Designing a minibinder for an archaeal (2Fe-2S)-binding protein

The target is a (2Fe-2S)-binding protein from Archaea, possibly just one domain of it, and the binder is a helical protein of 89 residues. Every structure and outcome here comes from computer prediction, with no measurement of binding.

Target sequence: MTSPACPLCKKRGIPVDRATVICHAKESAWPIGDNPYHICENPGCEVVYFSSGGCLKKADVKTRVTFKESGPPRPLCYCKQVTEEDVISAIKQGAKTVEDVIEATGIGGGGLCKFTNPYGRCCSRYYLPFIKRALESQ

Starting binder: GKFSDSQLTNVISAIIELVEKLVRKGKPDPEEAKKEVKKVLKEYKRKHGLDPVGYLAIKSKVLRIILKILKIFQFRKMIRLIRGVFSNQ

The site on the target includes a stretch from R18 to I32, with hydrophobic I22, C23 and W30 among charged R18 and E27, and a patch formed by L112, K114, F115 and T116. The target's K62 also lies at the site. The binder meets this surface mainly with helices 1 and 3 and the loop after helix 3.

Mutations are always in the binder, and target residues are identified as such. Each variant is made from, and compared with, the best design so far, initially the starting binder.

1. What does E17F/E20D/F73Q/F75Q do? Result: The variant is expected to be a much weaker binder and is dropped. Originally, the binder's E17 and E20 form salt bridges with target R18, while its F73 rests against target C23 and F115 and its F75 against target C23 and W30. The variant cannot be placed reliably on the target. Losing both charge pairing and aromatic surface could explain this, but no single mutation can be blamed.

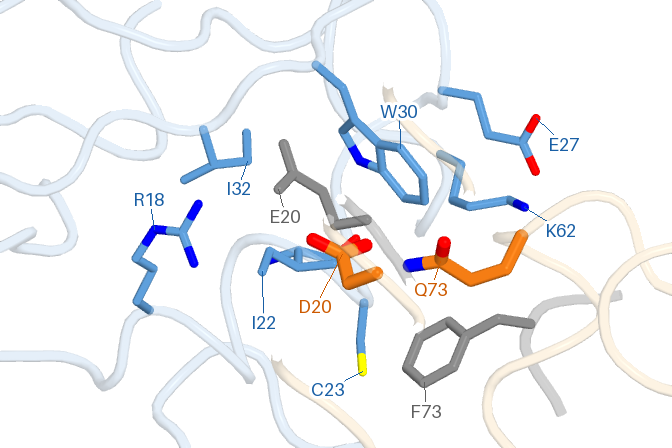
E20D and F73Q, laid onto the earlier design's pose near target R18, C23, W30 and K62, with old side chains gray, new ones orange and target residues blue. Here and below, any dashes link polar atoms that lie close in one sampled model; the text follows the consensus of the predictions, so the two can differ.

2. How does F75L, in the loop after helix 3, compare? Result: Predicted binding is about the same, so F75 stays. Leucine keeps the contacts with target E27 and W30 but no longer reaches target C23 or K62. Elsewhere, the binder's K21 gains a salt bridge with target D34, and its E20 loses a hydrogen bond to the backbone of target I32. A smaller hydrophobic side chain appears adequate here, perhaps because gains and losses balance.

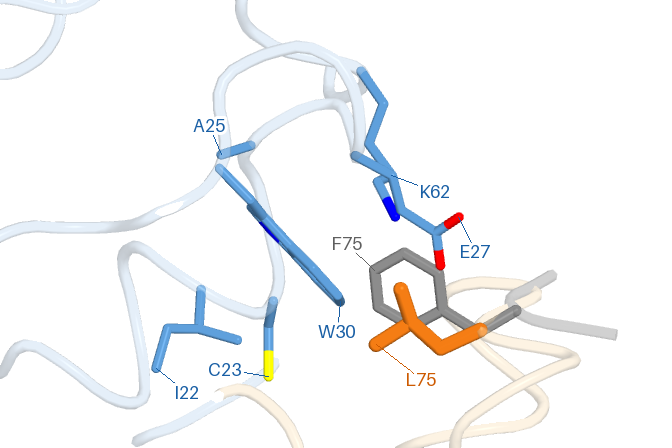
F75L beside target C23, E27, W30 and K62.

3. What happens with K68M in helix 3? Result: A weaker binder is expected, and K68 is retained. Lysine and methionine both lie against target L112. Methionine might seem the natural partner for a leucine, but lysine's long chain also offers hydrophobic surface. The contacts do not explain the decline.

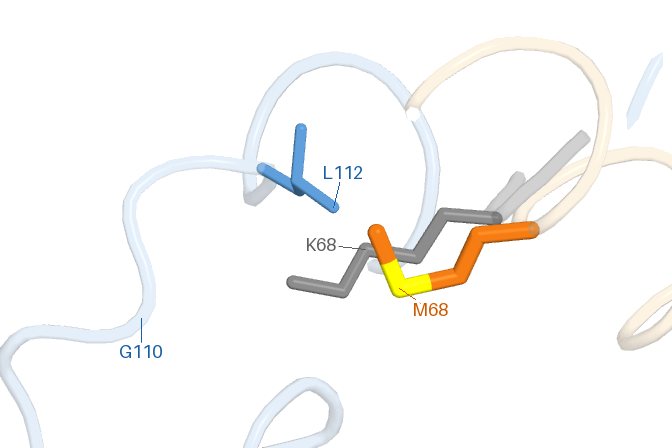
K68M near target G110 and L112.

4. What is the effect of E20K in helix 1? Result: This variant is expected to bind far more weakly and is discarded. Glutamate pairs with target R18, touches target I22 and W30, and hydrogen-bonds to the backbone of target I32. With lysine, the model finds no dependable binding arrangement. A likely reason is that a positive charge now faces the arginine.

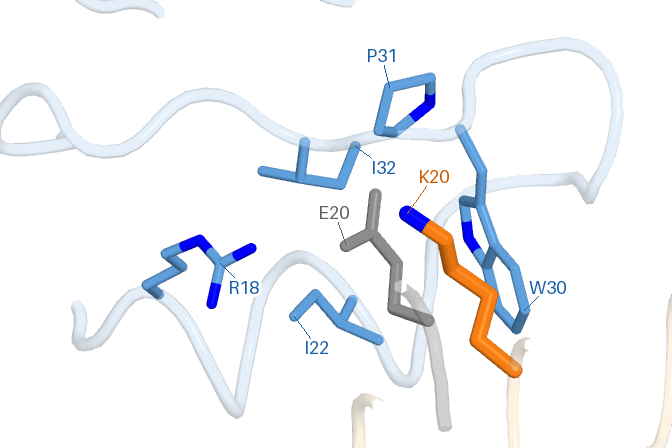
E20K with target R18, I22, W30 and I32.

5. And E20Y at the same position? Result: The variant is expected to be a stronger binder and becomes the best design so far. Tyrosine gives up the salt bridge with target R18 but keeps the contacts with target I22 and W30 and the hydrogen bond to the target's I32 backbone. It also settles against I32 itself. The binder's R24 gains contact with target W30, while its I16 loses target I22. A ring with a polar tip seems to suit this hydrophobic spot better than an acid, and the salt bridge at position 20 is apparently dispensable.

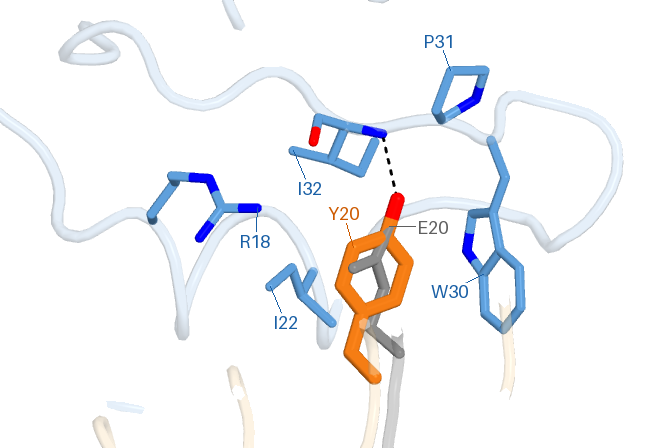
E20Y among target R18, I22, W30, P31 and I32.

6. How does T9N/Y20H/D51S/N88G fare? Result: It is expected to be a weaker binder, so none of these mutations is kept. The binder's T9 sits against target K114 and F115, which asparagine only grazes. Histidine preserves the tyrosine's contacts, including the hydrogen bond, and adds target P31. Binder loop positions 51 and 88 make no lasting contact before or after. The looser fit at position 9 or the smaller ring at 20 may be responsible.

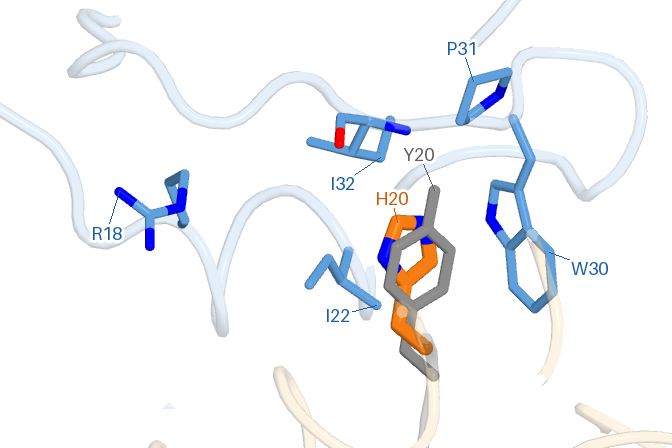
Y20H near target I22, W30, P31 and I32.

7. What does I72Q do in helix 3? Result: No real change in binding is predicted, and the mutation is not carried forward. Isoleucine only brushes target T116, whereas glutamine rests against it more fully, and the binder's F75 regains contact with target E27. The position evidently tolerates a polar side chain, but the added contact brings no clear benefit.

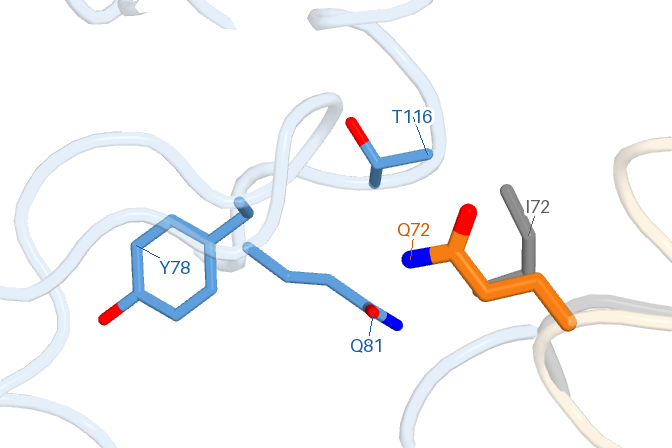
I72Q near target Y78, Q81 and T116.

8. What about S6E, early in helix 1? Result: The variant is expected to bind about as well as the best design so far, which stays in place. Neither serine nor glutamate makes a persistent contact with the target, so the added charge presumably has no partner to attract or repel.

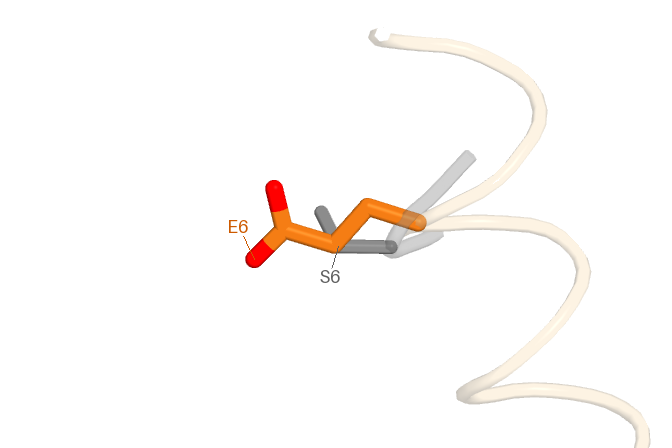
S6E, with no target residue close enough to be drawn.

9. What comes of T9M/I65N/I72Q/K77R? Result: A stronger binder is expected, and all four mutations enter the best design so far. Methionine keeps the threonine's contacts with target K114 and F115 and extends to target L112. The binder's N65 also lies against L112, which I65 only skimmed. Its Q72 contacts target T116 and now hydrogen-bonds to the backbone of target Y78. In helix 4, binder R77 forms a salt bridge with target E27, where lysine had no stable partner. The binder's S13 also gains contact with target F115. Better hydrophobic coverage and new polar links may both help. I72Q alone was neutral, and the credit cannot be divided among the mutations.

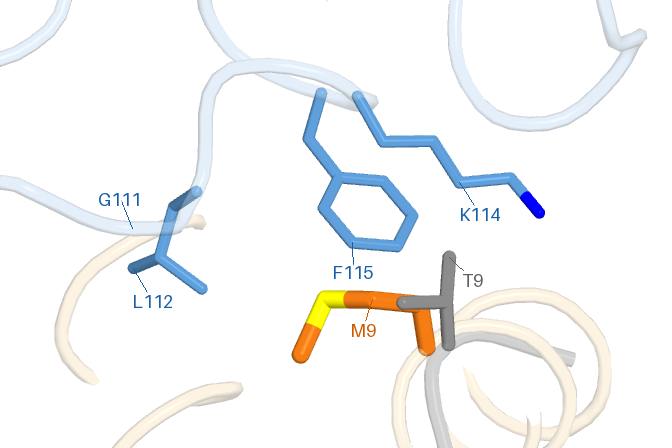
T9M beside target G111, L112, K114 and F115.

10. How does Y20A/K68R/I69E/F75L compare? Result: Binding is expected to be much weaker, and the variant is set aside. No reliable complex is predicted. Alanine removes the ring that lay against target I22, W30 and I32, and glutamate puts a charge where the binder's I69 met target L112 and F115. Either could be costly. F75L was tolerated in the starting binder, and K68R at least preserves a positive charge, but their effects here are unknown.

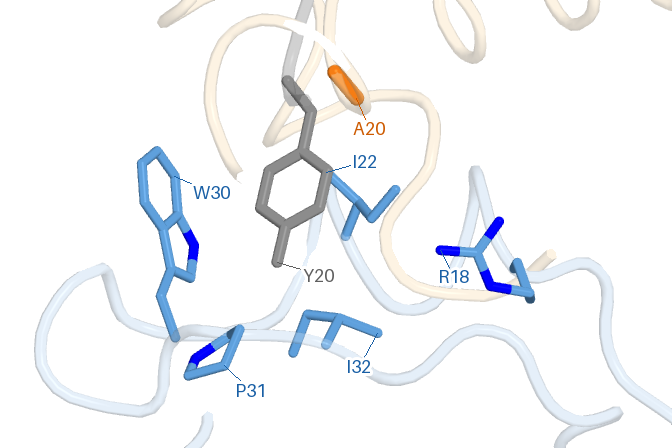
Y20A, laid onto the earlier design's pose near target I22, W30 and I32.

11. What happens with M9L/Y20L/K68R/F75Y? Result: This is expected to be a far weaker binder and is not kept. The binder's L9 no longer reaches target L112, and its L20 retains target I22 and W30 but loses both the contact and the hydrogen bond with target I32. There are gains too: binder R68 hydrogen-bonds to the backbone of target G110, and binder Y75 to the backbone of target I22, C23 and A25. New hydrogen bonds thus do not guarantee an improvement. The losses in helix 1 may outweigh them.

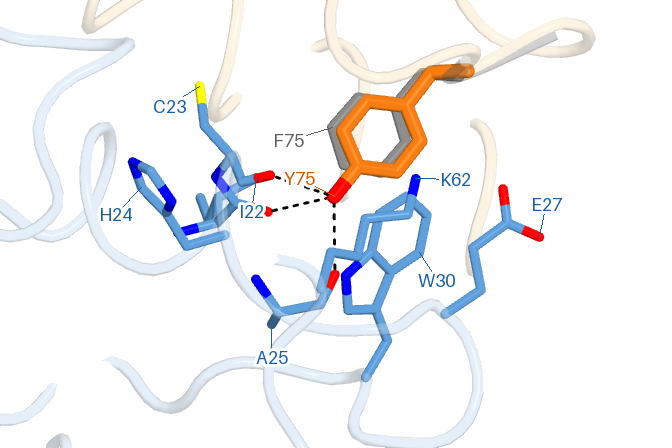
F75Y near target I22, C23, A25, E27 and W30.

12. What is the effect of K21P/I69R/F73Y/R77K? Result: The prediction is for a much weaker binder, so the best design so far stands. The variant has no trustworthy placement on the target. Proline removes the binder's K21 charge from beside target R18 but is likely to distort helix 1. Arginine brings charge to the hydrophobic contact with target L112 and F115, and tyrosine adds a hydroxyl where the binder's F73 nestles among target C23, H24, F115 and T116. R77K may also forfeit the salt bridge with target E27. These possible causes cannot be separated.

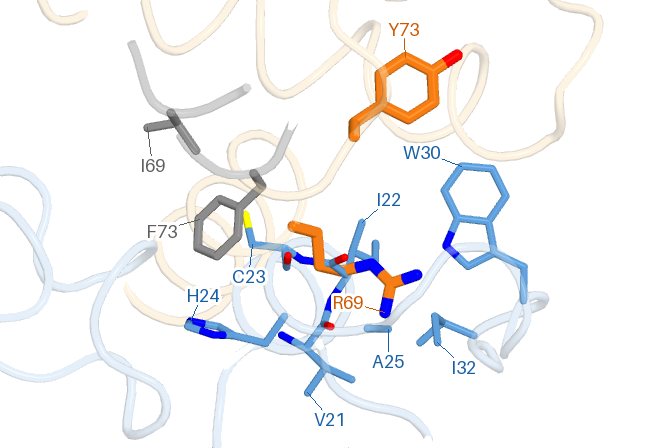
F73Y and I69R, laid onto the earlier design's pose near target I22, C23, H24 and W30.

13. What does Y20I do by itself? Result: The variant is expected to be a much weaker binder, and Y20 stays. Isoleucine still touches target I22 and W30 but loses target I32, backbone hydrogen bond included, just as leucine did in variant 11. The binder's E17 also loses contact with target A19. This single mutation suggests that hydrophobicity is not enough at position 20, and that reach and a polar tip matter.

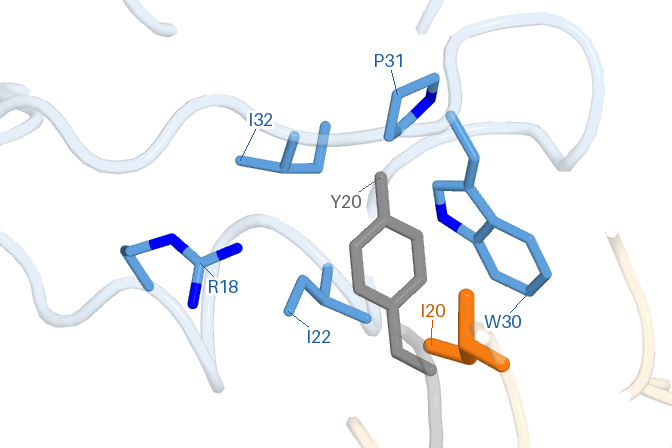
Y20I with target I22, W30, P31 and I32.

14. How does E17R/Y20H/Q72D/F73W fare? Result: Far weaker binding is expected, and the mutations are dropped. The model cannot settle on a bound arrangement. Arginine replaces the binder's E17, the salt-bridge partner of target R18, with a like charge. Aspartate may be too short for the hydrogen bond to target Y78, and tryptophan too bulky for the space between target C23 and F115. Histidine kept its contacts in variant 6, though that variant also declined. Any of the four could contribute.

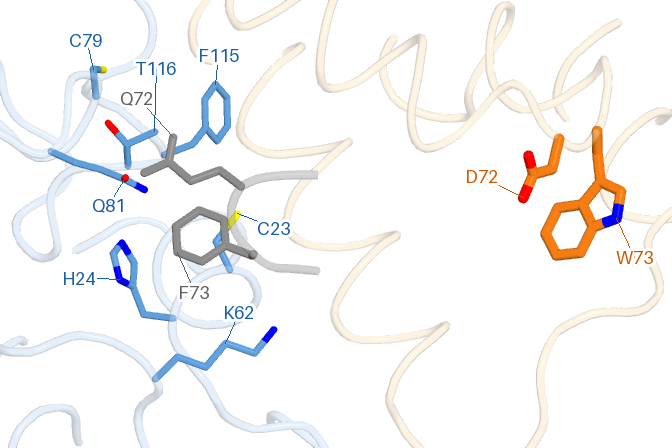
F73W and Q72D, laid onto the earlier design's pose near target C23, H24, K62, F115 and T116.

15. What about Q74G, in the loop after helix 3? Result: Predicted binding is essentially unchanged, and Q74 remains. Glutamine has no consistent contact with the target, and glycine makes only a glancing one with target K62. This side chain seems to contribute little, although both its neighbours are in the interface.

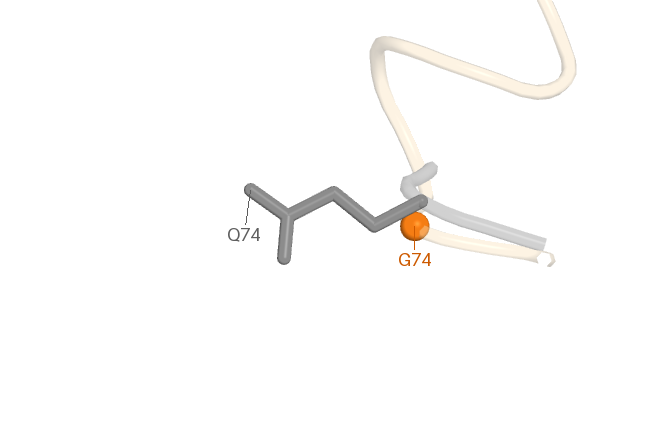
Q74G, with no target residue near enough to be shown.

16. How does R24S in helix 1 compare? Result: The variant is expected to be a comparable binder and is not adopted. Arginine lies against target W30 and P31, while serine keeps only W30. The binder's K21 also ceases to sit close to target R18. The P31 contact appears expendable, or its loss may be offset by reduced repulsion.

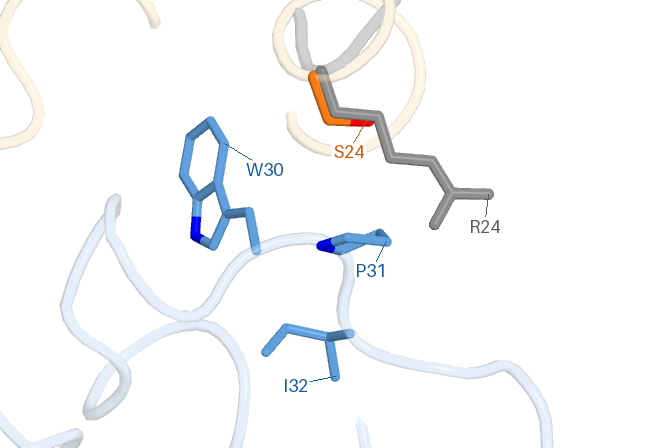
R24S beside target W30, P31 and I32.

17. What comes of N10D/I12V/Y20V/R24V? Result: A much weaker binder is expected, and the variant is rejected. The binder's D10 loses the hydrogen bond that N10 made to target K114, despite its complementary charge. Binder V12 still touches target F115, and binder V24 still touches target W30 and P31. At position 20, valine keeps only target W30, losing target I22 and I32. Given Y20I, this is the likeliest cause, though it is not isolated here.

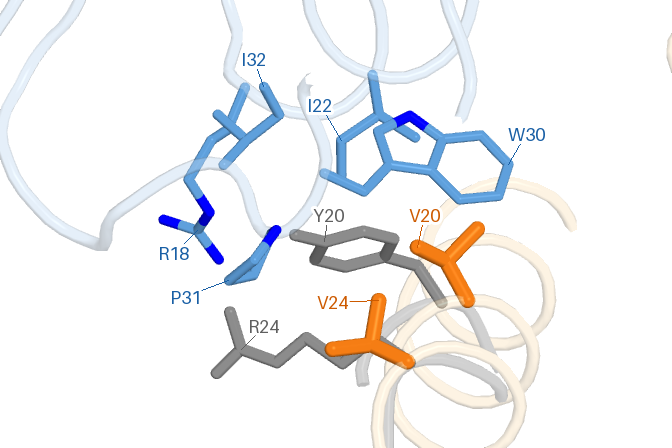
Y20V and R24V near target I22, W30, P31 and I32.

The best design overall is variant 9, which differs from the starting binder by T9M/E20Y/I65N/I72Q/K77R. It is expected to be a much stronger binder than the start, and its interface is predicted with confidence.

Final binder: GKFSDSQLMNVISAIIELVYKLVRKGKPDPEEAKKEVKKVLKEYKRKHGLDPVGYLAIKSKVLRNILKILKQFQFRRMIRLIRGVFSNQ

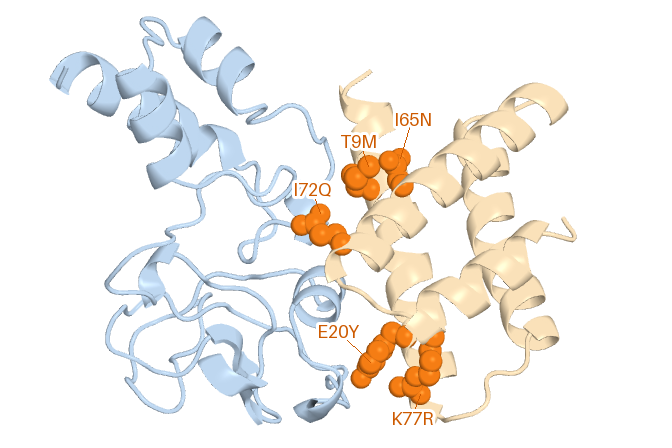
The whole final complex, with the target pale blue, the binder pale orange and side chains that differ from the start as orange spheres.

What does this target want from a binder? The predictions most clearly favor tyrosine at binder position 20, where a ring covers target I22, W30 and I32 and a hydrogen bond reaches the I32 backbone. Lysine and isoleucine each do badly there alone, and every combination that replaces the tyrosine also declines.

Around target L112 and F115, the predictions favor hydrophobic side chains at binder positions 9, 12, 16, 69 and 73, with lysine preferred to methionine at 68. Binder position 75 lies against target W30 and accepts phenylalanine or, in the starting binder, leucine. Polar links complete the interface: binder E17 to target R18, binder N10 to target K114, binder Q72 to target Y78 and binder R77 to target E27. Support for these links, and for most of the hydrophobic positions, rests on the modelled contacts and on combined mutations. Binder positions 6, 24 and 74 tolerate the changes tried alone.

The predictions argue against a positive or aliphatic side chain at binder position 20. Less certainly, they also disfavor charge at 69, replacing the acid at 17 or the phenylalanine at 73, and proline within helix 1.